Researcher: The target is a carboxymuconolactone decarboxylase-like domain-containing protein from Actinomycetes: MTIRLSVADLTPTTLEAMQGLSTASKKNSLDPRLQELVKVRASQVNGCAYCVDLHTGEARAAGEQQQRLDLLPVWREAPGFSDRERAALALAEAVTKLPDGVPEDVWTEAAERFEEQELTELLWVIATINTWNRMVATTRAWQVSR

The starting design is a 75-residue minibinder: QLSLSRDDARAALDFLRKYGTEDSAELVAILERVADGGEPISEADVAVIAEQANHADNHGVMFLANAILRKLEQQ

Predicted complex (target, then binder):
Amino acid sequence: MTIRLSVADLTPTTLEAMQGLSTASKKNSLDPRLQELVKVRASQVNGCAYCVDLHTGEARAAGEQQQRLDLLPVWREAPGFSDRERAALALAEAVTKLPDGVPEDVWTEAAERFEEQELTELLWVIATINTWNRMVATTRAWQVSR
Amino acid sequence: QLSLSRDDARAALDFLRKYGTEDSAELVAILERVADGGEPISEADVAVIAEQANHADNHGVMFLANAILRKLEQQ
């Protein structure tokens, strides 16, 4: 299966701007492990294999346990995720799926567990990973697996 | 002999100098050689580029490595 479009060749300026945004979004006050959980979960929802592989690796490098990553697709039922993590994961799913907006209860729980600065940073983390998920998955950019 | 244009190598270097990390160092070395008019891309170089396409530090580097691989495959 071939790459559908060469993003770096066709839109290099947009790619650079997006990479700049992504790099800026990593400079935040959030726990690195929490950010990677959110990125993995959004990537699973969007079906971006490269992004799941990348961020699972980053999560492990930040000290995340493999069992928690294995249970992430079923985090609502699984024990061992904190209320703060659950609020972030629920927000990530709602922002990713968006056909019905972000439900008020999901927003209220996130606003209870995160200060405004943190919540804004979390929204940028979610938005940037969603953009990457869409570009990678749609263009079939990840062609070779190890 | 596989080749990448010197202009393409320079453009990739500009990106990597801003956003690459220590893990991009081998790719940078390959591109610097090409930009300087050095030896053509070898099979060992293709393996380095492919590694970046599969496991880059960030999405931008992955897209860049994929673009390079695609150009080499068209030869």
């Amino acid at each position: 299966m071939t790459i559908r479009l060469s993003v770096a060749d066709l839109t290099p300026t947009t790619l650079e701007a997006m990479q700049g945004l992504s790099t800026a979004s990593k400079k935040n006050s959030l726990d690195p492990r929490l950010q990677e959980l959110v990125k993995v979960r959004a990537s699973q929802v969007n079906g971006c294999a490269y992004c799941v592989d990348l961020h699972t690796g980053e999560a492990r490098a930040a000290g995340e346990q493999q069992q928690r990553l294995d249970l992430l697709p079923v985090w609502r039922e699984a024990p061992g995720f904190s209320d703060r993590e659950r609020a972030a994961l629920a927000l990530a799913e709602a922002v990713t799926k968006l056909p019905d907006g972000v439900p008020e209860d999901v927003w209220t729980e996130a606003a209870e567990r995160f200060e405004e600065q943190e919540l804004t940073e979390l929204l940028w983390v979610i938005a940037t990973i969603n953009t990457w998920n869409r570009m990678v998955a749609t263009t079939r950019a990840w062609q070779v697996s190890r | 002999q596989l080749s990448l244009s010197r202009d393409d190598a320079r453009a990739a270097l500009d990106f990597l100098r801003k956003y690459g990390t220590e893990d991009s160092a081998e790719l940078v070395a390959i591109l610097e050689r090409v930009a300087d008019g050095g030896e053509p891309i070898s099979e060992a170089d293709v393996a380095v580029i492919a590694e970046q396409a599969n496991h880059a530090d960030n999405h931008g580097v992955m897209f860049l490595a994929n673009a390079i691989l695609r150009k080499l495959e068209q030869q």

What does the site look like?

Modeller: Target Val7, Leu15, Trp132, Met135, Val136 and Ala141 form a hydrophobic patch under the binder's fourth helix. The first helix lies against target Glu16 and Gln19, while the third helix and following loop reach target Trp142 and Tyr50. All structures and outcomes here are computed predictions about the interface, not measurements.

Researcher: The starting design is the current lead. Binder Asn54, in the third helix, hydrogen-bonds to target Trp142 through both backbone and side chain. What does Asn54→Glu do?

Modeller: Predicted binding is greatly reduced, and no reliable pose emerges. A negative charge may be poorly suited to this spot.

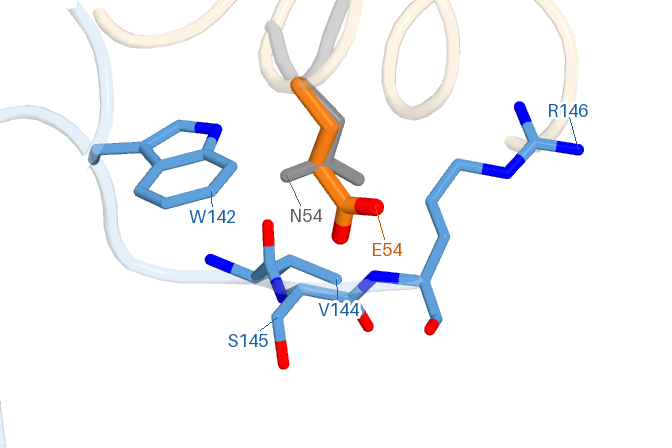
Asn54→Glu overlaid on the earlier pose, with the old side chain gray, the new one orange and target residues, including Trp142 and Arg146, blue. Here and below, any dashes link polar atoms that lie close in one sampled model; the discussion ignores those that don't recur across predictions.

Researcher: Binder Phe63, in the fourth helix, contacts that whole hydrophobic patch. What about Phe63→Asn?

Modeller: The calculation strongly disfavors it and leaves the binder's placement uncertain. A small polar amide probably cannot replace the ring's nonpolar packing.

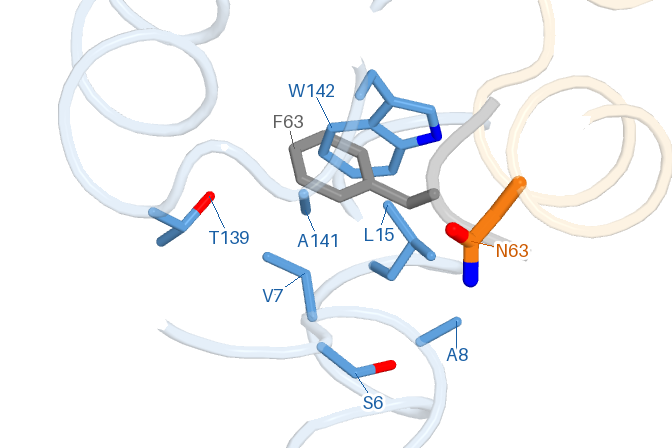
Phe63→Asn near target Val7, Leu15 and Ala141.

Researcher: And Phe63→Trp, against the same patch?

Modeller: It is predicted to impair binding severely, with no dependable pose. Tryptophan is aromatic too, but its larger ring system may not fit.

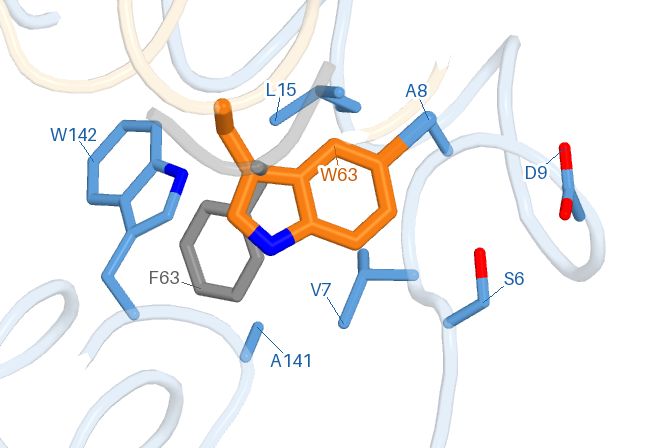
Phe63→Trp near target Val7, Leu15 and Trp142.

Researcher: Next is Asp57→Ala + Phe63→Met. Binder Asp57, in the loop, only grazes target Leu54, while Phe63 sits on the patch.

Modeller: The pair is computed to be highly unfavorable, and the pose is unresolved. Flexible methionine might pack less well than a flat ring, but either change could be responsible.

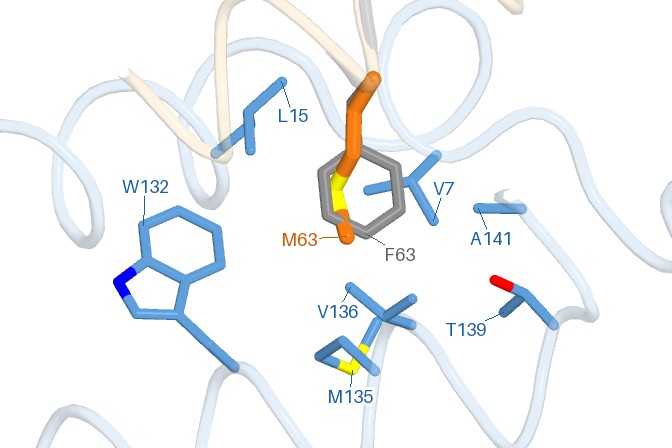
Phe63→Met overlaid on the earlier pose, near target Leu15, Trp132 and Met135.

Researcher: Binder His55, in the third helix, lightly brushes target Asp53. How does His55→Glu fare?

Modeller: Predicted binding is sharply reduced. There is no trustworthy pose to inspect, though repulsion between the new carboxylate and target Asp53 is plausible.

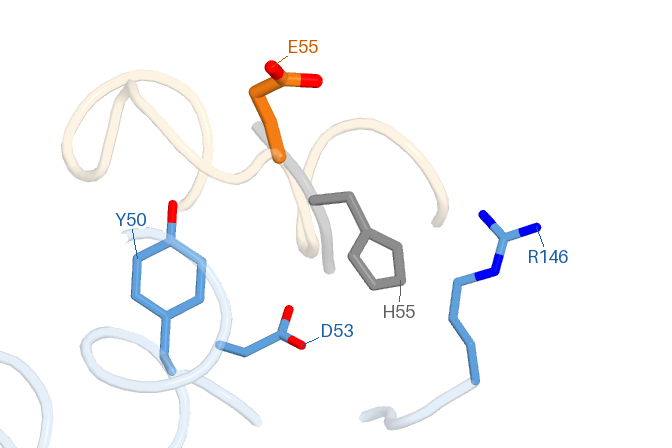
His55→Glu overlaid on the earlier pose, near target Tyr50, Asp53 and Arg146.

Researcher: Binder His59, in the fourth helix, rests against target Tyr50, His55 and Trp132. What happens with His59→Glu?

Modeller: It is heavily disfavored by the calculation, which finds no convincing arrangement. These aromatic neighbours probably suit a ring better than a carboxylate, which is costly to remove from water.

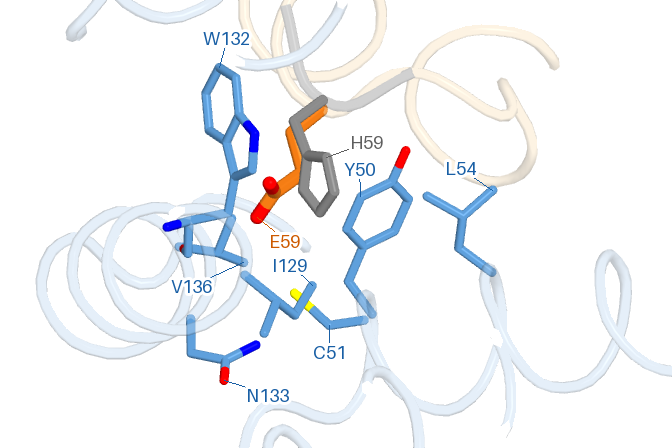
His59→Glu overlaid on the earlier pose, near target Tyr50, Leu54 and Trp132.

Researcher: In the first helix, binder Lys18 forms a salt bridge with target Glu16. What about Lys18→Tyr?

Modeller: That is predicted to impair binding greatly, and the pose becomes uncertain. Neutral tyrosine cannot keep the charge pairing, which may help position this helix.

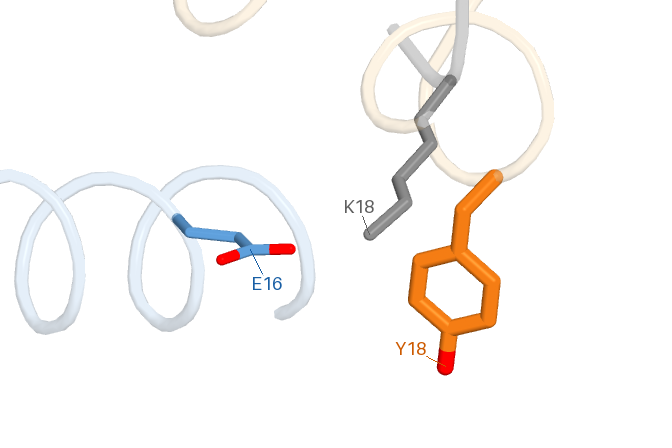
Lys18→Tyr beside target Glu16.

Researcher: The next step is Tyr19→Phe + Glu51→Arg. Binder Tyr19, in the first helix, lies against target Glu16, Gln19 and Gly20. Binder Glu51, in the third, has no persistent target contact.

Modeller: Predicted binding is improved, and this becomes the current lead. Binder Phe19 keeps the same packing, so the hydroxyl appears dispensable, and binder Lys18 adds packing against target Glu16. Binder Arg51 finds no steady partner. Neither change can be credited alone.

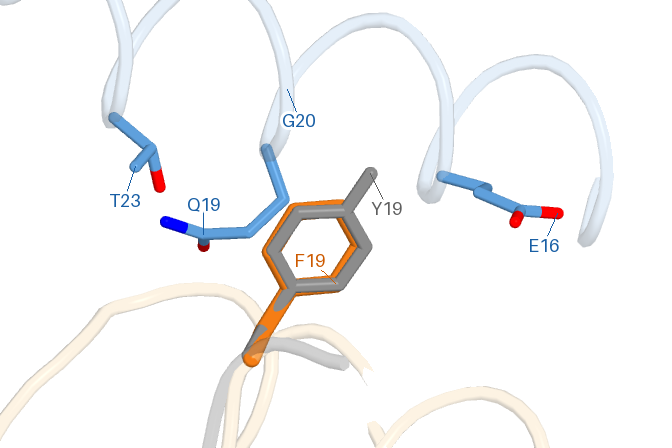
Tyr19→Phe beside target Glu16, Gln19 and Gly20.

Researcher: What about His55→Arg + Phe63→Val, replacing the binder residues that brush target Asp53 and cover the hydrophobic patch?

Modeller: Together they are computed to be very unfavorable, without a reliable pose. Valine may be too short to span the patch, although the arginine's effect cannot be separated out.

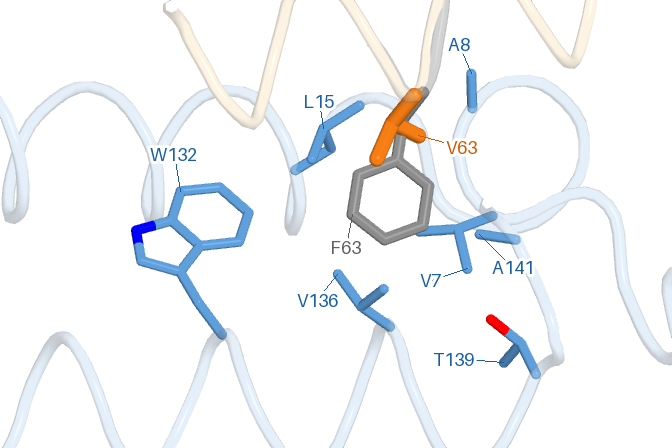
Phe63→Val overlaid on the earlier pose, near target Val7, Leu15 and Trp132.

Researcher: Binder Gly60, in the fourth helix, makes a backbone hydrogen bond to target Gln19. What does Gly60→Gln do?

Modeller: Predicted binding is greatly reduced. The glutamine packs against target Leu15, Gln19 and Trp132, hydrogen-bonding to Gln19 and the Leu15 backbone. However, binder Phe15 loses its packing with target Glu16 and Gln19, and binder Phe19 loses target Gly20. The added bulk seems to wedge the first helix away.

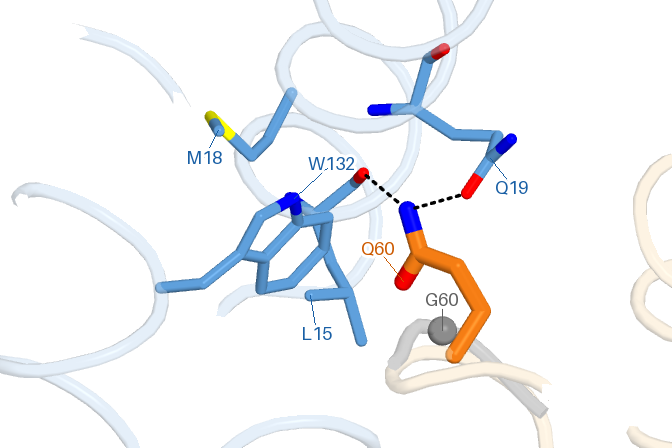
Gly60→Gln among target Leu15, Gln19 and Trp132.

Researcher: Back on the hydrophobic patch, how does Phe63→Tyr fare?

Modeller: The calculation strongly disfavors it and cannot place the binder with confidence. Only a hydroxyl is added, suggesting that the patch lacks either room or a polar partner for it.

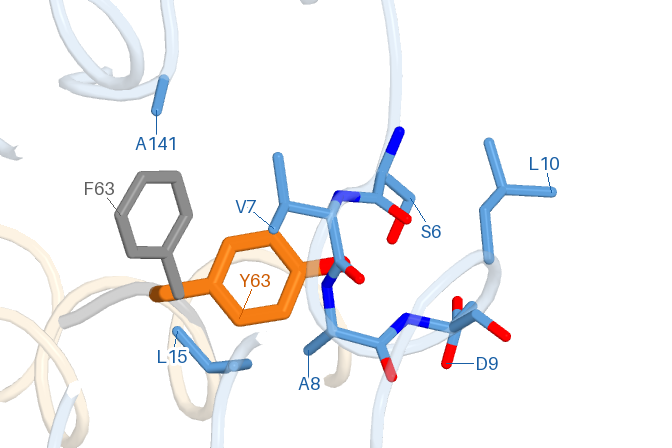
Phe63→Tyr overlaid on the earlier pose, near target Val7, Leu15 and Ala141.

Researcher: And Asn54→Glu + His59→Glu? In the current lead, the Asn54 backbone bonds to target Trp142, and His59 contacts target Tyr50 and Trp132.

Modeller: The combination is predicted to impair binding severely, leaving no credible pose. Each change is unfavorable alone in the starting design, so both probably contribute.

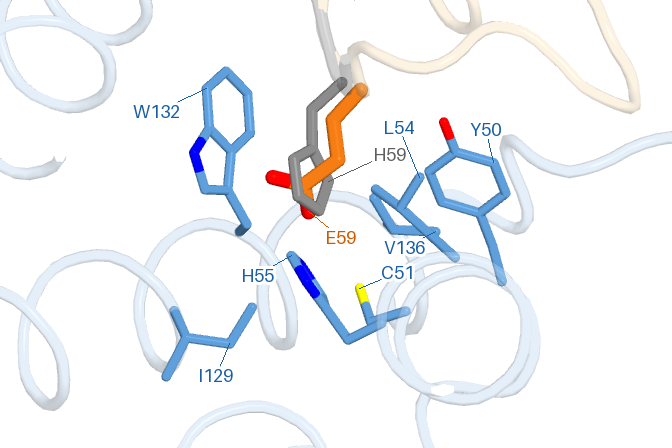
His59→Glu overlaid on the earlier pose, near target Tyr50, His55 and Trp132.

Researcher: Next is Met62→Gly + Leu64→Met, in the binder's fourth helix. Met62 nestles against target Tyr50, Val136 and Ala141, while Leu64 skims target Ala8.

Modeller: Predicted binding is reduced. Binder Gly62 only grazes target Tyr50 and Trp142, and Met64 still skims target Ala8. Binder His59 and Asn66 gain contacts with target Leu54 and Trp142, respectively. Lost packing or glycine's flexibility may outweigh these, but neither change is isolated.

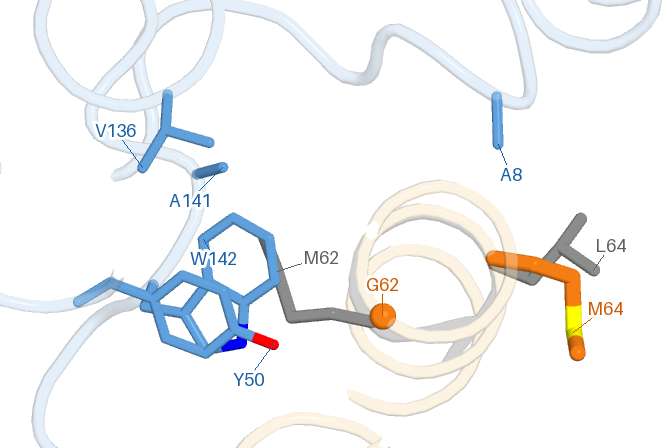
Met62→Gly + Leu64→Met near target Ala8, Tyr50, Val136 and Ala141.

Researcher: Binder Phe19 covers target Glu16, Gln19 and Gly20. What happens with Phe19→Pro?

Modeller: It is computed to be unfavorable. Proline just reaches target Thr23, and binder Asp57 ends up near the like-charged target Glu58. Losing the ring probably costs packing, and proline may also distort the helix.

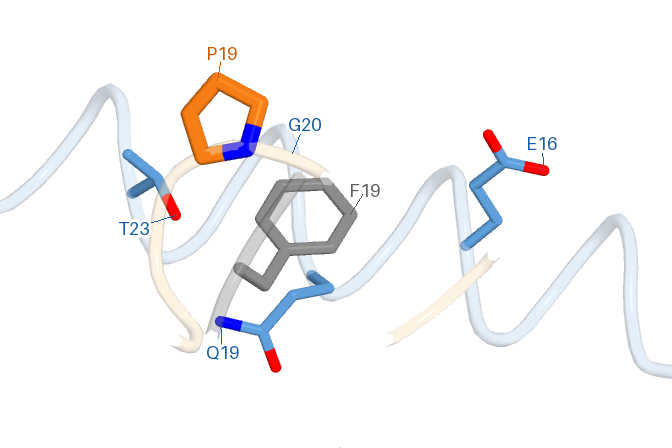
Phe19→Pro near target Glu16, Gln19, Gly20 and Thr23.

Researcher: Binder Lys71, in the fourth helix, forms a salt bridge with target Asp9. What about Lys71→Asn?

Modeller: Predicted binding is essentially unchanged, and the current lead keeps lysine. Asparagine makes no lasting target contact, so the bridge seems to add little, perhaps because water competes for both charges.

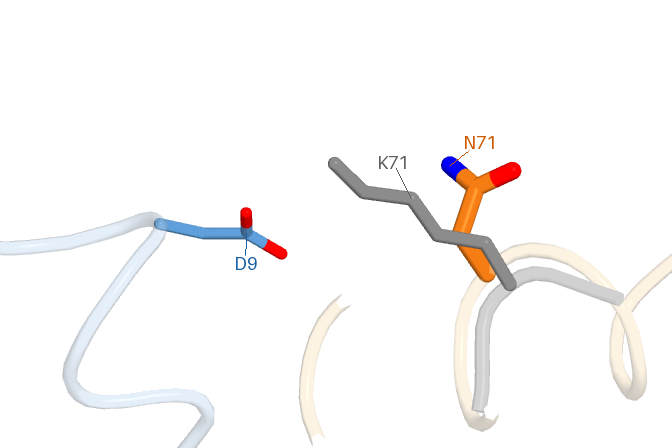
Lys71→Asn near target Asp9.

Researcher: How does Lys18→Asn + Asn54→Tyr fare? Binder Lys18 packs and pairs with target Glu16, and the Asn54 backbone bonds to target Trp142.

Modeller: This step is strongly disfavored by the calculation, with no settled pose. Losing the salt bridge would fit the Lys18→Tyr result, but the bulky ring at binder position 54 could also matter.

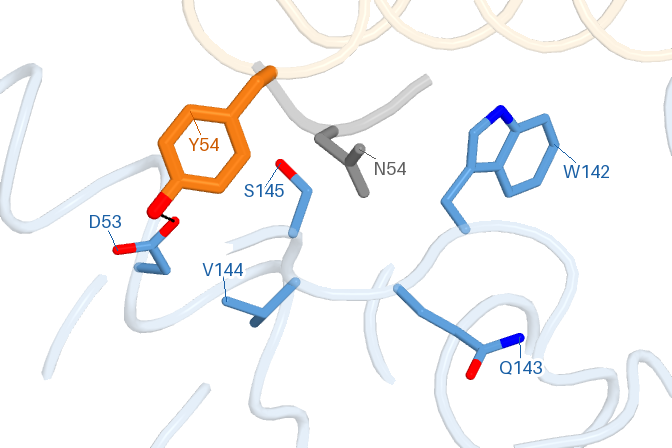
Asn54→Tyr near target Asp53, Trp142 and Val144.

Researcher: And Gly60→Ala, where the binder backbone bonds to target Gln19?

Modeller: Predicted binding is sharply reduced. Alanine keeps that bond and touches target Leu15 and Gln19, yet binder Phe15 loses target Gln19 and binder Phe19 loses target Gly20. This echoes glutamine, suggesting that even a methyl group crowds the site.

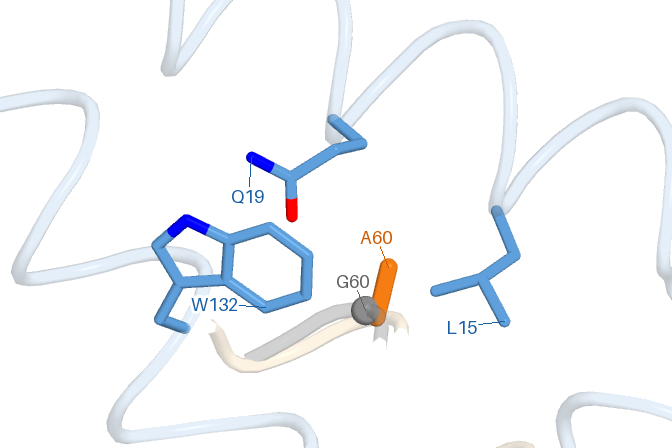
Gly60→Ala among target Leu15, Gln19 and Trp132.

Researcher: What does Asn54→Arg do, where the binder backbone bonds to target Trp142?

Modeller: It is predicted to improve binding and joins the current lead. Arginine keeps that bond, lies along target Val144 and Arg146, and hydrogen-bonds to the Arg146 backbone. Target Arg146 also gains a salt bridge with binder Glu43 and packing with binder Val46. A long, flexible hydrogen-bond donor probably suits this target loop in a way glutamate cannot.

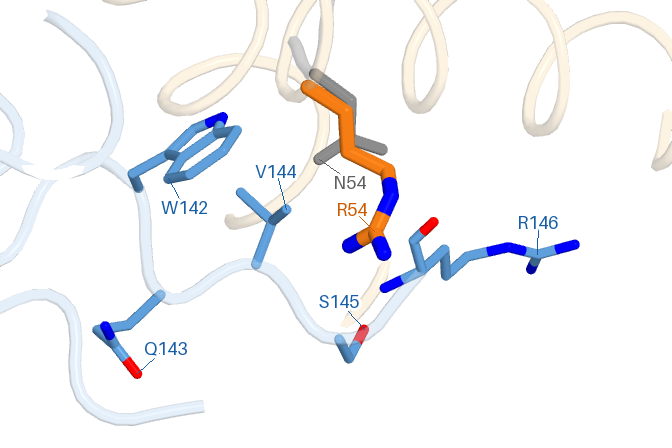
Asn54→Arg beside target Trp142, Val144 and Arg146.

Researcher: Binder Pro40 sits in a loop without steady target contact. What about Pro40→Arg?

Modeller: The calculation favors it, so it is carried forward. Arg40 has no steady partner either, but binder Leu69 and Arg70 now touch target Met1, and binder His59 regains target His55. Binder Asn58 loses its packing with target Gln19. The effect may be indirect, and the contacts do not reveal its cause.

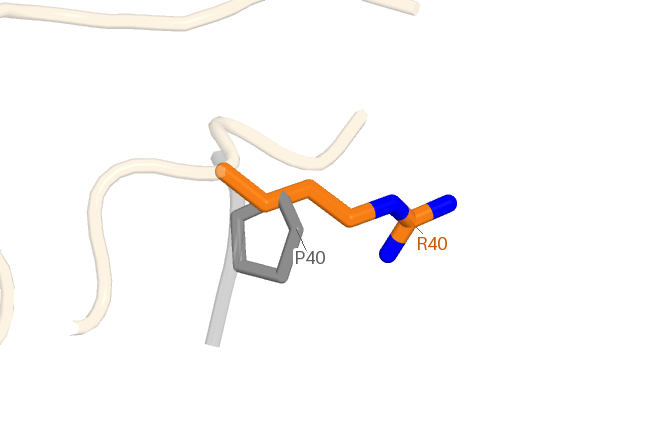
Pro40→Arg, with no target residue close enough to be drawn.

Researcher: Which design is best overall?

Modeller: It carries Tyr19→Phe + Pro40→Arg + Glu51→Arg + Asn54→Arg. Predicted binding is greatly improved over the start, and the interface is confidently modelled. Its sequence is: QLSLSRDDARAALDFLRKFGTEDSAELVAILERVADGGERISEADVAVIARQARHADNHGVMFLANAILRKLEQQ

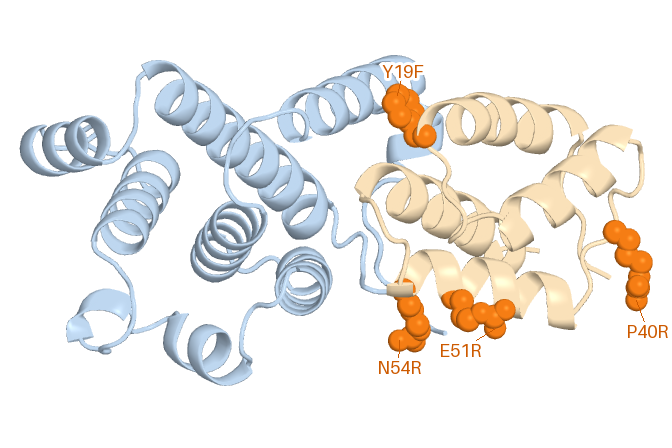
The final complex, with the target pale blue, the binder pale orange and side chains that differ from the start as orange spheres.

Researcher: So what does this target want from a binder?

Modeller: The predictions favor a closely fitted fourth helix, with phenylalanine at binder position 63 on the hydrophobic patch, glycine at 60, histidine at 59 among the target's aromatic residues, and probably methionine at 62. On the flanks, they favor lysine at binder position 18 for target Glu16, an aromatic ring at 19, and arginine at 54 along target Trp142 to Arg146. Binder Arg40 is favored for unclear reasons, Arg51 is never isolated, and the Lys71 salt bridge appears optional.

They disfavor glutamate at binder positions 54, 55 and 59, proline at 19, and larger or more polar replacements at 63. They also disfavor added bulk at 60, where new contacts come with lost packing on the first helix.